# Antibody Substitutions Against a Bacterial MazF Toxin

The target was MazF, the bacterial toxin also annotated as a transcriptional modulator of MazE.

Target sequence: MVLTTLKGNDVILSQITSQAKFDSYSVPLDQADFTSGGLSQSSRIRPNRLFTADEEIIVYRAGHVSEAKLNEALDRLILILRQP

Starting antibody, heavy and light variable chains, each numbered sequentially: VH: QVQLQESGPGLVKPSETLSLTCTVSGGSISSDFSYGGWIRQPPGKGLEWIGSIDDSGTTNYNPSLKSRVTISVDTSKNQFSLKMNSMTAADTAVYYCARVEGEVYLLSGVVVSLQTFYWGQGTLVTVSS VL: QSALTQPPSVSGAPGQRVAISCTGSSADIGGGNSIHWYQQLPRTAPKLLIYGKRYRPSGVPDRFSGSQSGTSASLVITGLQPEDEADYFCQSYSKSGKYEVFGTGTKVTVL

The two are predicted to dock like this:
Amino acid sequence: MVLTTLKGNDVILSQITSQAKFDSYSVPLDQADFTSGGLSQSSRIRPNRLFTADEEIIVYRAGHVSEAKLNEALDRLILILRQP
Amino acid sequence: QVQLQESGPGLVKPSETLSLTCTVSGGSISSDFSYGGWIRQPPGKGLEWIGSIDDSGTTNYNPSLKSRVTISVDTSKNQFSLKMNSMTAADTAVYYCARVEGEVYLLSGVVVSLQTFYWGQGTLVTVSS
Amino acid sequence: QSALTQPPSVSGAPGQRVAISCTGSSADIGGGNSIHWYQQLPRTAPKLLIYGKRYRPSGVPDRFSGSQSGTSASLVITGLQPEDEADYFCQSYSKSGKYEVFGTGTKVTVL
């Protein structure tokens, strides 16, 4: 998940996993959540796993998620960051 | 780092079944968004994809070979395997196992993938009486 | 089943630029399929050279570049060196059969 585009070519990424046994922070990602493309496996977005990376490392775009799903992941991230 | 090693017989008689195994070290065959596959190359000729199996067990095969090919996985041994029935002299080739490991991320509503590709050294299989 | 079409051979002197074309049907290349490129030295396994149309893995010199447009892709080698003499294959994931399709291969000769 990209929260914002940093100056230069750096981007912020959120990990996606296909494993069902992950922490309570993760957000489900299924084929219905894609407006285009998709993944072959039911997956989960991990808002607690953020990385800064150079945009050039991206191999290809697998799909685009709905605005609703993107907002759900962002809301979960904000919730995590506000925990005591 | 991930390494792949093919194992199996170098000589197969006509009409018999080829059985090859690819042992994966330095990584789990069950890792996310990954798949293993088999490619062959007849001497002096190009590469031909045989088939693949992903981390969920889903297989895909080259339509021209599908009727005689089975690819399987043994997670307890971190191996995936190829069986090819009814071998003929035309099937003489170097057989490679290969593996793709993927990392998938969300980037501003876009799902992106980073892939790393691994190949075995190859093993010559000769079909001869 | 179709293979991607490549010229059988190309040649160039050291320091020159060579280009290798890779063409196929819209089912094999068009519609967003990405082209990968491999280098195969004699009696060795293929080595990934370009993935995802134009990206180089770590350790691949920047004199290798890839591009893709429509039903065609191209691998370009600038500053050709004697060690670049090898066979080069393109590869696409065929969306019609969800299987990988290889090109016919191109032998690069360094004069």

Every structure and every binding effect described here was computed; none was measured.

## Trial 1: heavy G109I + heavy V111L + light G52P

Two of these substitutions fell in CDR-H3. Heavy G109 paired backbone to backbone with target V65. Heavy V111 did the same with A62 and G63, while its side chain packed against I16, F34, L39 and A62. Light G52, in CDR-L2, only grazed V59.

Note on G109I + V111L + G52P: predicted binding went down, and the baseline stayed as it was. The model settled on no reliable placement for the new residues, so there were no new contacts to read. All three substitutions added bulk, so crowding is a plausible reason, though the trial can't say which one mattered.

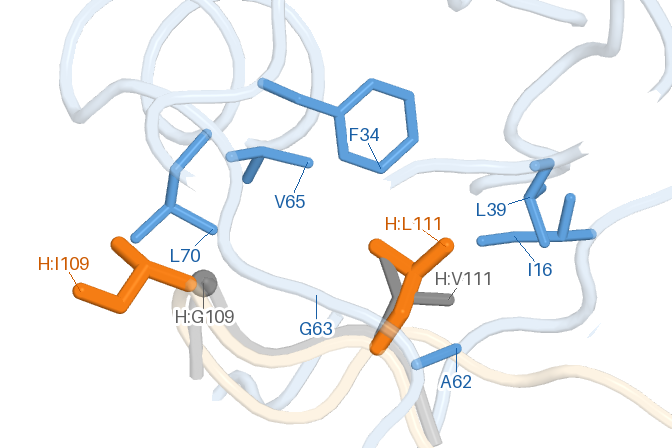
Heavy V111L and G109I near target I16, F34, L39, A62 and V65, with the old side chains in gray, the new ones in orange and the target's residues in blue. Here and below, any dashes link polar atoms that lie close in one sampled model; only those that persist from model to model count as bonds in the text.

## Trial 2: heavy F33P + heavy S108L

Heavy F33, in CDR-H1, laid its aromatic ring against target I16, T17 and S18. Heavy S108, in CDR-H3, came only marginally close to L70.

What happened to predicted binding with F33P + S108L was that it went down. The baseline was kept. Again the model gave no trustworthy placement to interpret. Proline has no aromatic ring to replace phenylalanine's broad surface, which may be part of the reason, but S108L was changed at the same time.

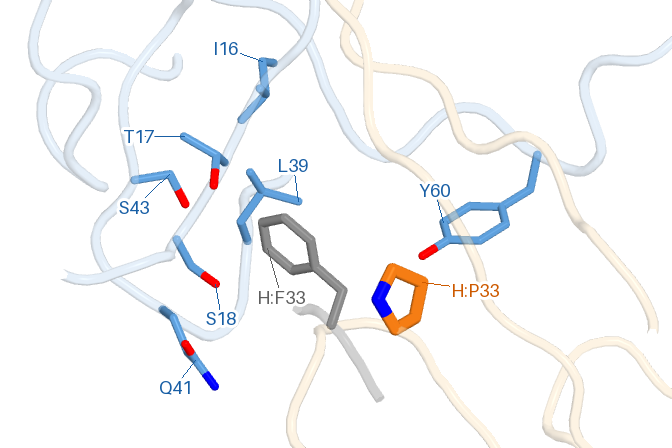
Heavy F33P beside target I16, T17, S18 and L39.

## Trial 3: heavy S113V + light I29V

Heavy S113, in CDR-H3, formed backbone hydrogen bonds with target V59 and Y60 and packed on Y60. Light I29, in CDR-L1, had no steady contact with the target.

Introducing S113V + I29V was predicted to raise binding to the target by a wide margin, and the pair became the new baseline. V113 kept the backbone pairing and the packing on Y60. Elsewhere, light Y51 now packed on I57 and light R54 on E56. Valine offers Y60 a greasier surface than serine does, a likely contributor, while V29 still touched nothing.

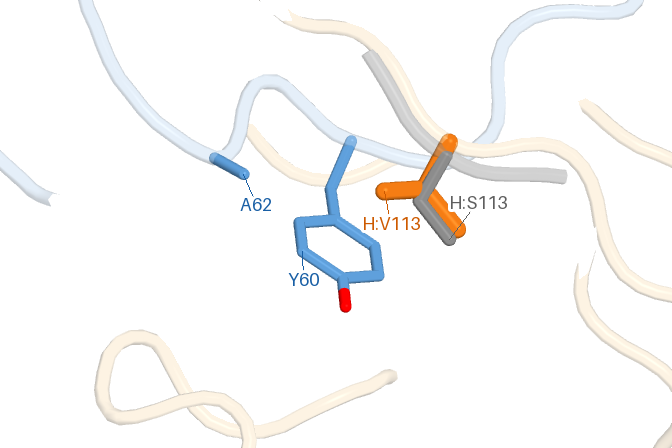
Heavy S113V beside target Y60 and A62.

## Trial 4: heavy D55N + heavy G109N + light Y55K

In this baseline, neither heavy D55 (CDR-H2) nor light Y55 (CDR-L2) held a steady target contact. Heavy G109 still paired with V65 through its backbone.

In the D55N + G109N + Y55K variant, the modelled bond with the target was stronger than in the baseline, so all three substitutions were carried forward. Light K55 formed a salt bridge with target D54 and packed on it. Heavy N109 kept the V65 pairing, and heavy N55 just reached Q41. The clearest inferred gain is lysine's positive charge meeting D54's negative one, although the three substitutions were never separated.

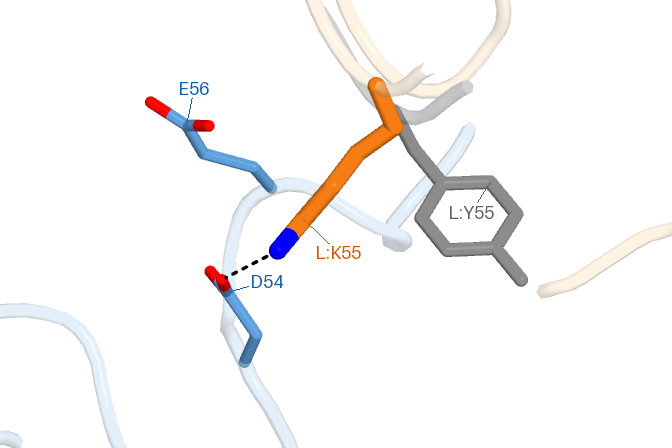
Light Y55K beside target D54 and E56.

## Trial 5: light G52S + light K55R

Both positions lie in CDR-L2. Light G52 lightly touched target E56 and I57, and light K55 held its salt bridge with D54.

Note on G52S + K55R: predicted binding went down, and the baseline did not change. Yet the new contacts looked generous. The S52 side chain hydrogen-bonded to the backbone of E56, and R55 formed salt bridges with both D54 and E56. Light R54 lost its packing on E56, perhaps because R55 now competed for the same acidic residue. Otherwise, the contacts don't account for the result.

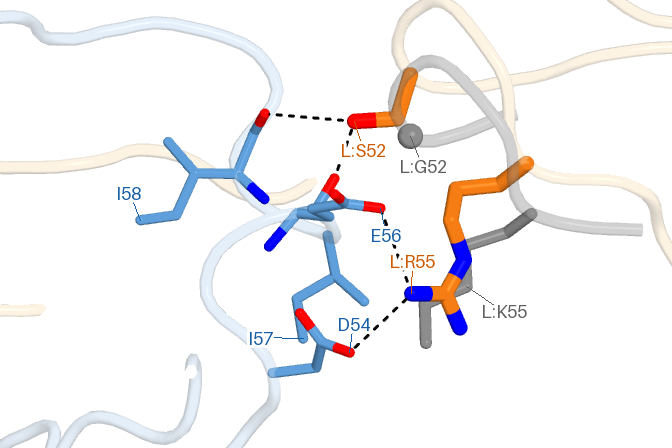
Light K55R and G52S beside target D54, E56, I57 and I58.

## Trial 6: heavy G36Q + heavy G102D

Heavy G36, in CDR-H1, and heavy G102, in CDR-H3, both lacked steady contact with the target.

What happened to predicted binding with G36Q + G102D was that it went up, and both substitutions joined the baseline. Q36 still touched nothing, and D102 only brushed Y60. Light K95 gained a side-chain hydrogen bond to the backbone of R61, while heavy L107 lost its packing on T4. These modest shifts don't clearly explain the gain.

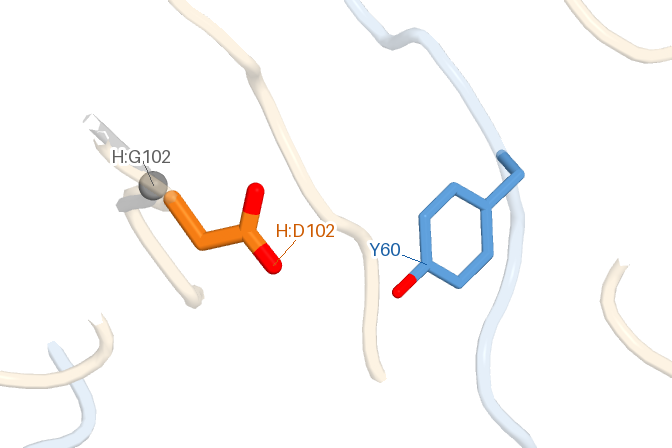
Heavy G102D beside target Y60.

## Trial 7: heavy D32Y + heavy Q115L

Heavy D32, in CDR-H1, hydrogen-bonded to target T17 and S18, including the backbone of S18, and packed on T17 and Q19. Heavy Q115, in CDR-H3, packed on V59.

Introducing D32Y + Q115L was predicted to lower binding to the target severely, and the baseline stood. Y32 packed on S18 and Q41 but made none of the aspartate's hydrogen bonds, while L115 still packed on V59. Heavy N55 also lost its bond to Q41, and light S34 and K95 lost theirs to V59 and R61. A bulky aromatic ring probably replaces a short acidic side chain poorly here.

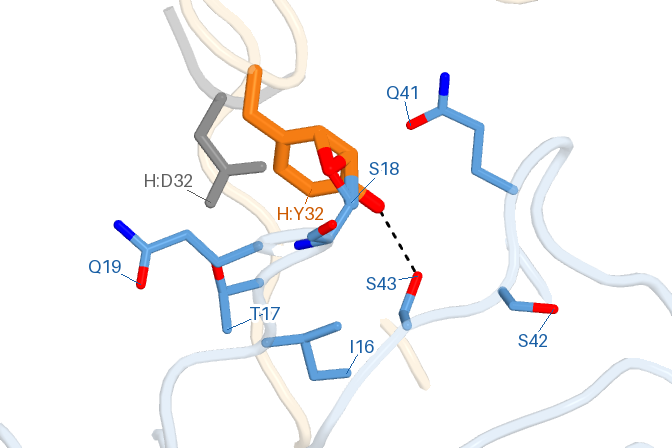
Heavy D32Y beside target T17, S18, Q19 and Q41.

## Trial 8: heavy S30T + light G52S + light K55N

Heavy S30, in CDR-H1, skimmed target Q19. Light G52 made slight contact with E56 and I57, and light K55 bridged to D54 and packed on I57.

In the S30T + G52S + K55N variant, the modelled bond with the target was weaker than in the baseline, which remained in place. The S52 side chain hydrogen-bonded to the backbone of E56 and I58, and N55 did so to E56. T30 had no steady contact, and light K95 lost its bond to R61. Asparagine carries no charge, so losing the D54 salt bridge is a reasonable explanation.

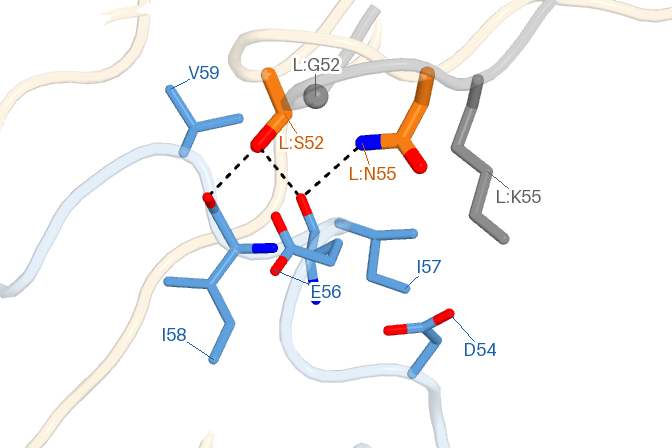
Light G52S and K55N beside target D54, E56, I57 and I58.

## Trial 9: heavy D32N + heavy F33I

These neighbors in CDR-H1 shared one patch of the target: D32 hydrogen-bonded to T17 and S18, and F33 packed on I16, T17 and S18.

Note on D32N + F33I: predicted binding went down, leaving the baseline untouched. N32 had only slight contact with S18 and Q19, and I33 packed on S18 alone. Asparagine is close to aspartate in size but lacks its negative charge, which suggests that the charge helps here. The smaller side chain at 33 may have added to the loss.

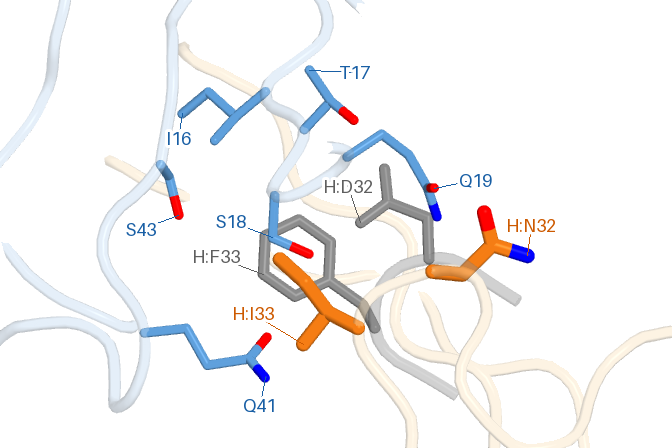
Heavy D32N and F33I beside target I16, T17, S18 and Q19.

## Trial 10: heavy D32T + heavy Y105I + heavy L114S

Heavy D32 kept the contacts just described. In CDR-H3, heavy Y105 packed on target L13, S14, Q15 and F51, and heavy L114 packed on I57 and I58.

What happened to predicted binding with D32T + Y105I + L114S was that it dropped sharply. The baseline held. T32 hydrogen-bonded only to S18, I105 kept L13 and F51 but lost S14 and Q15, and S114 kept only I57. Each position gave up contact, and the smaller side chains at 105 and 114 probably covered less of the target.

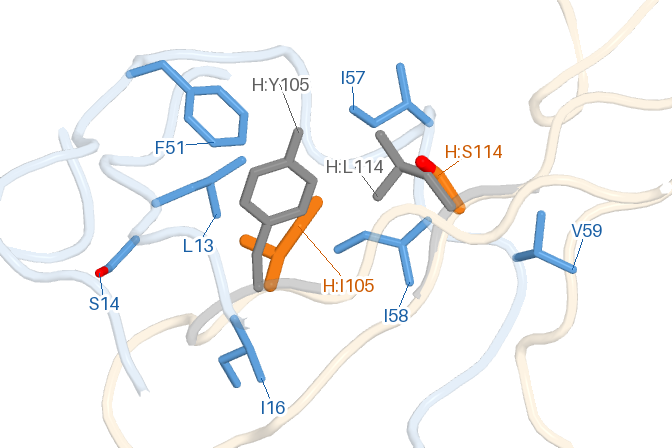
Heavy Y105I and L114S beside target L13, S14, F51, I57 and I58.

## Trial 11: heavy L106I + heavy V111I + light Y51N

Heavy L106, in CDR-H3, paired with the backbone of target S14 and packed on I16, I45 and V65. Heavy V111 packed on I16, F34, L39 and A62. Light Y51, a framework residue, lightly touched I57.

Introducing L106I + V111I + Y51N was predicted to lower binding to the target by a large margin, so the baseline was retained. I106 kept its backbone pairing but lost I16 and V65, I111 gained contact with G63 and V65, and N51 touched nothing steadily. The light chain also lost the K55 to D54 salt bridge. Isoleucine's different branching may have suited the space around 106 less well.

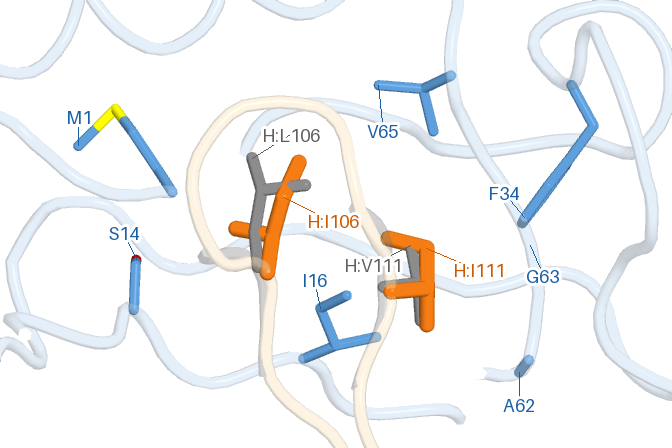
Heavy V111I and L106I beside target S14, I16, F34, A62 and V65.

## Trial 12: heavy L106Y + light Y51V + light G52Y

Heavy L106 again filled the space among target I16, I45 and V65. Light Y51 and G52 made only light contact, around I57 and E56.

In the L106Y + Y51V + G52Y variant, the modelled bond with the target was much weaker than in the baseline, which stayed put. The contacts, however, had multiplied. Y106 reached L3 and L70 and hydrogen-bonded to the backbone of L70, while Y52 packed on E56, I57 and V59. V51 had no steady contact. Tyrosine's extra bulk may carry a cost at 106 that a contact list doesn't show.

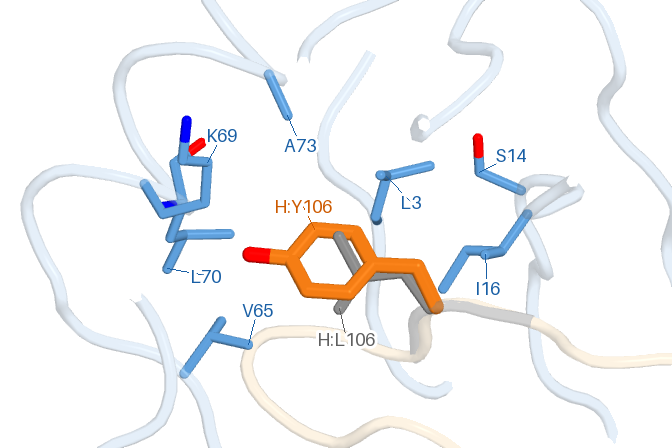
Heavy L106Y beside target L3, S14, I16, V65 and L70.

## Trial 13: light S34T + light K53P

Light S34, in CDR-L1, hydrogen-bonded through its side chain to the backbone of target I58, paired backbone to backbone with V59 and packed on V59. Light K53, in CDR-L2, had no steady contact.

Note on S34T + K53P: predicted binding went down, and the baseline carried on unchanged. T34 kept both sets of hydrogen bonds but lost the packing on V59, and P53 barely met E56. The lost packing may have contributed, but the contacts explain this result only in part.

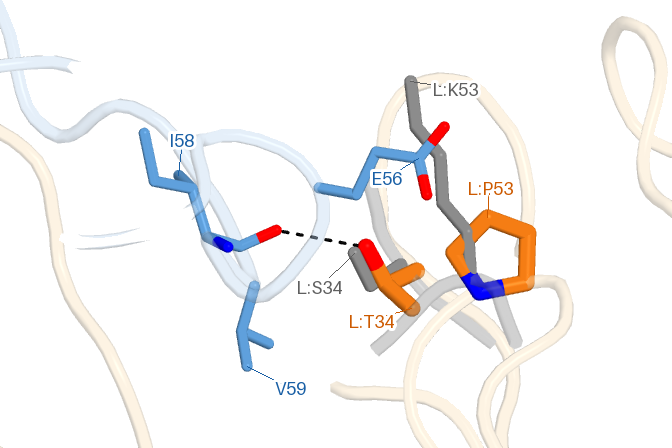
Light S34T and K53P beside target E56, I58 and V59.

## Trial 14: heavy V104N + heavy V113Y

Both residues lie in CDR-H3. Heavy V104 paired with the backbone of target I16 and packed on I16 and L39. Heavy V113 paired with V59 and Y60 and packed on Y60.

What happened to predicted binding with V104N + V113Y was that it fell steeply, and the baseline remained. N104 kept its backbone bond but lost its packing. Y113 lost its pairing with V59 and Y60 and packed instead on L13, F51, A53 and I57. Tyrosine was probably too large to keep valine's position along the target strand.

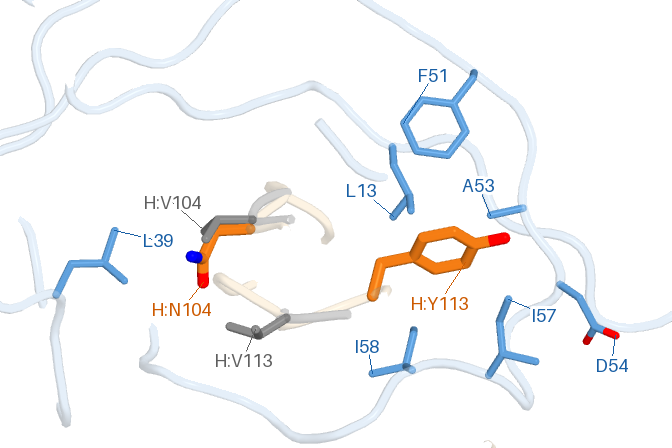
Heavy V113Y and V104N beside target L13, L39, F51 and I57.

## Trial 15: light K55I + light Y93F

Light K55 bridged to target D54 and packed on I57. Light Y93, in CDR-L3, packed on Y60.

Introducing K55I + Y93F was predicted to lower binding to the target, so the baseline stood. I55 packed on E56 and I57, but F93 had no steady contact, and light K95 lost its bond to R61. Isoleucine has no charge to offer D54, a likely part of the loss.

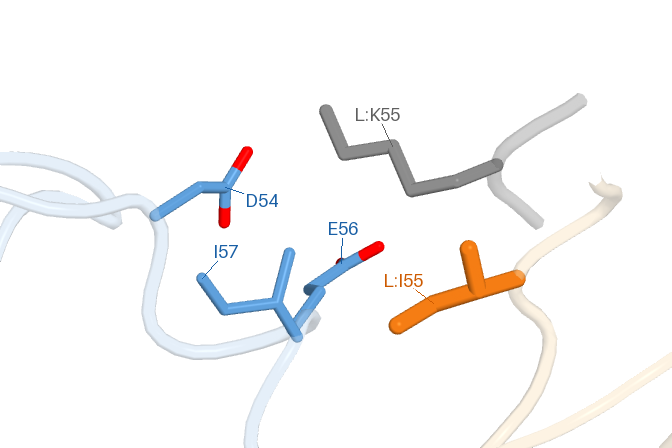
Light K55I beside target D54, E56 and I57.

## The final design

The best design by prediction was the baseline set in trial 6. It carried heavy G36Q, D55N, G102D, G109N and S113V, with light I29V and Y55K, and was predicted to bind far better than the start.

Final heavy and light chains: VH: QVQLQESGPGLVKPSETLSLTCTVSGGSISSDFSYQGWIRQPPGKGLEWIGSIDNSGTTNYNPSLKSRVTISVDTSKNQFSLKMNSMTAADTAVYYCARVEDEVYLLSNVVVVLQTFYWGQGTLVTVSS VL: QSALTQPPSVSGAPGQRVAISCTGSSADVGGGNSIHWYQQLPRTAPKLLIYGKRKRPSGVPDRFSGSQSGTSASLVITGLQPEDEADYFCQSYSKSGKYEVFGTGTKVTVL

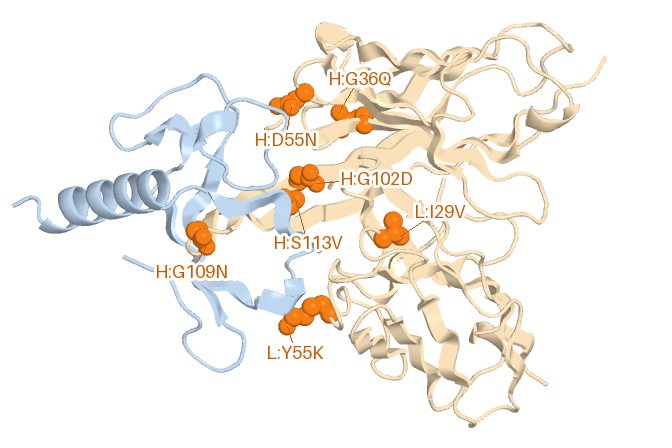
The whole final complex, with the target in pale blue, the binder in pale orange and the side chains that differ from the start as orange spheres.

## What this target wants from a binder

The predictions favored a CDR-H3 that pairs with the target's strands through its backbone and fills the gaps between them with fitted, greasy side chains. Valine at heavy 104, 111 and 113 and leucine at 106 served this best among the variants tried. Larger or differently branched replacements at 106 and 111 all appeared in weakened designs, as did tyrosine at 113 and polar asparagine at 104. Y105 and L114 also looked worth keeping, though they were changed only together and alongside D32.

In CDR-H1, the predictions favored aspartate at 32, facing T17 and S18, and phenylalanine at 33. Tyrosine, asparagine and threonine at 32 all came with losses, as did proline and isoleucine at 33, always in combination with other substitutions.

On the light chain, they favored lysine at 55, opposite D54. Asparagine and isoleucine lost the salt bridge, while arginine kept it and still came with a loss, so charge alone was not enough. Glycine at 52 was the safer choice: proline, serine and tyrosine there all appeared in weaker designs, though never alone. Serine at 34 also looked worth keeping.

The broader caution is that more contacts did not guarantee stronger predicted binding, as trials 5 and 12 showed. The predictions favored fit over reach.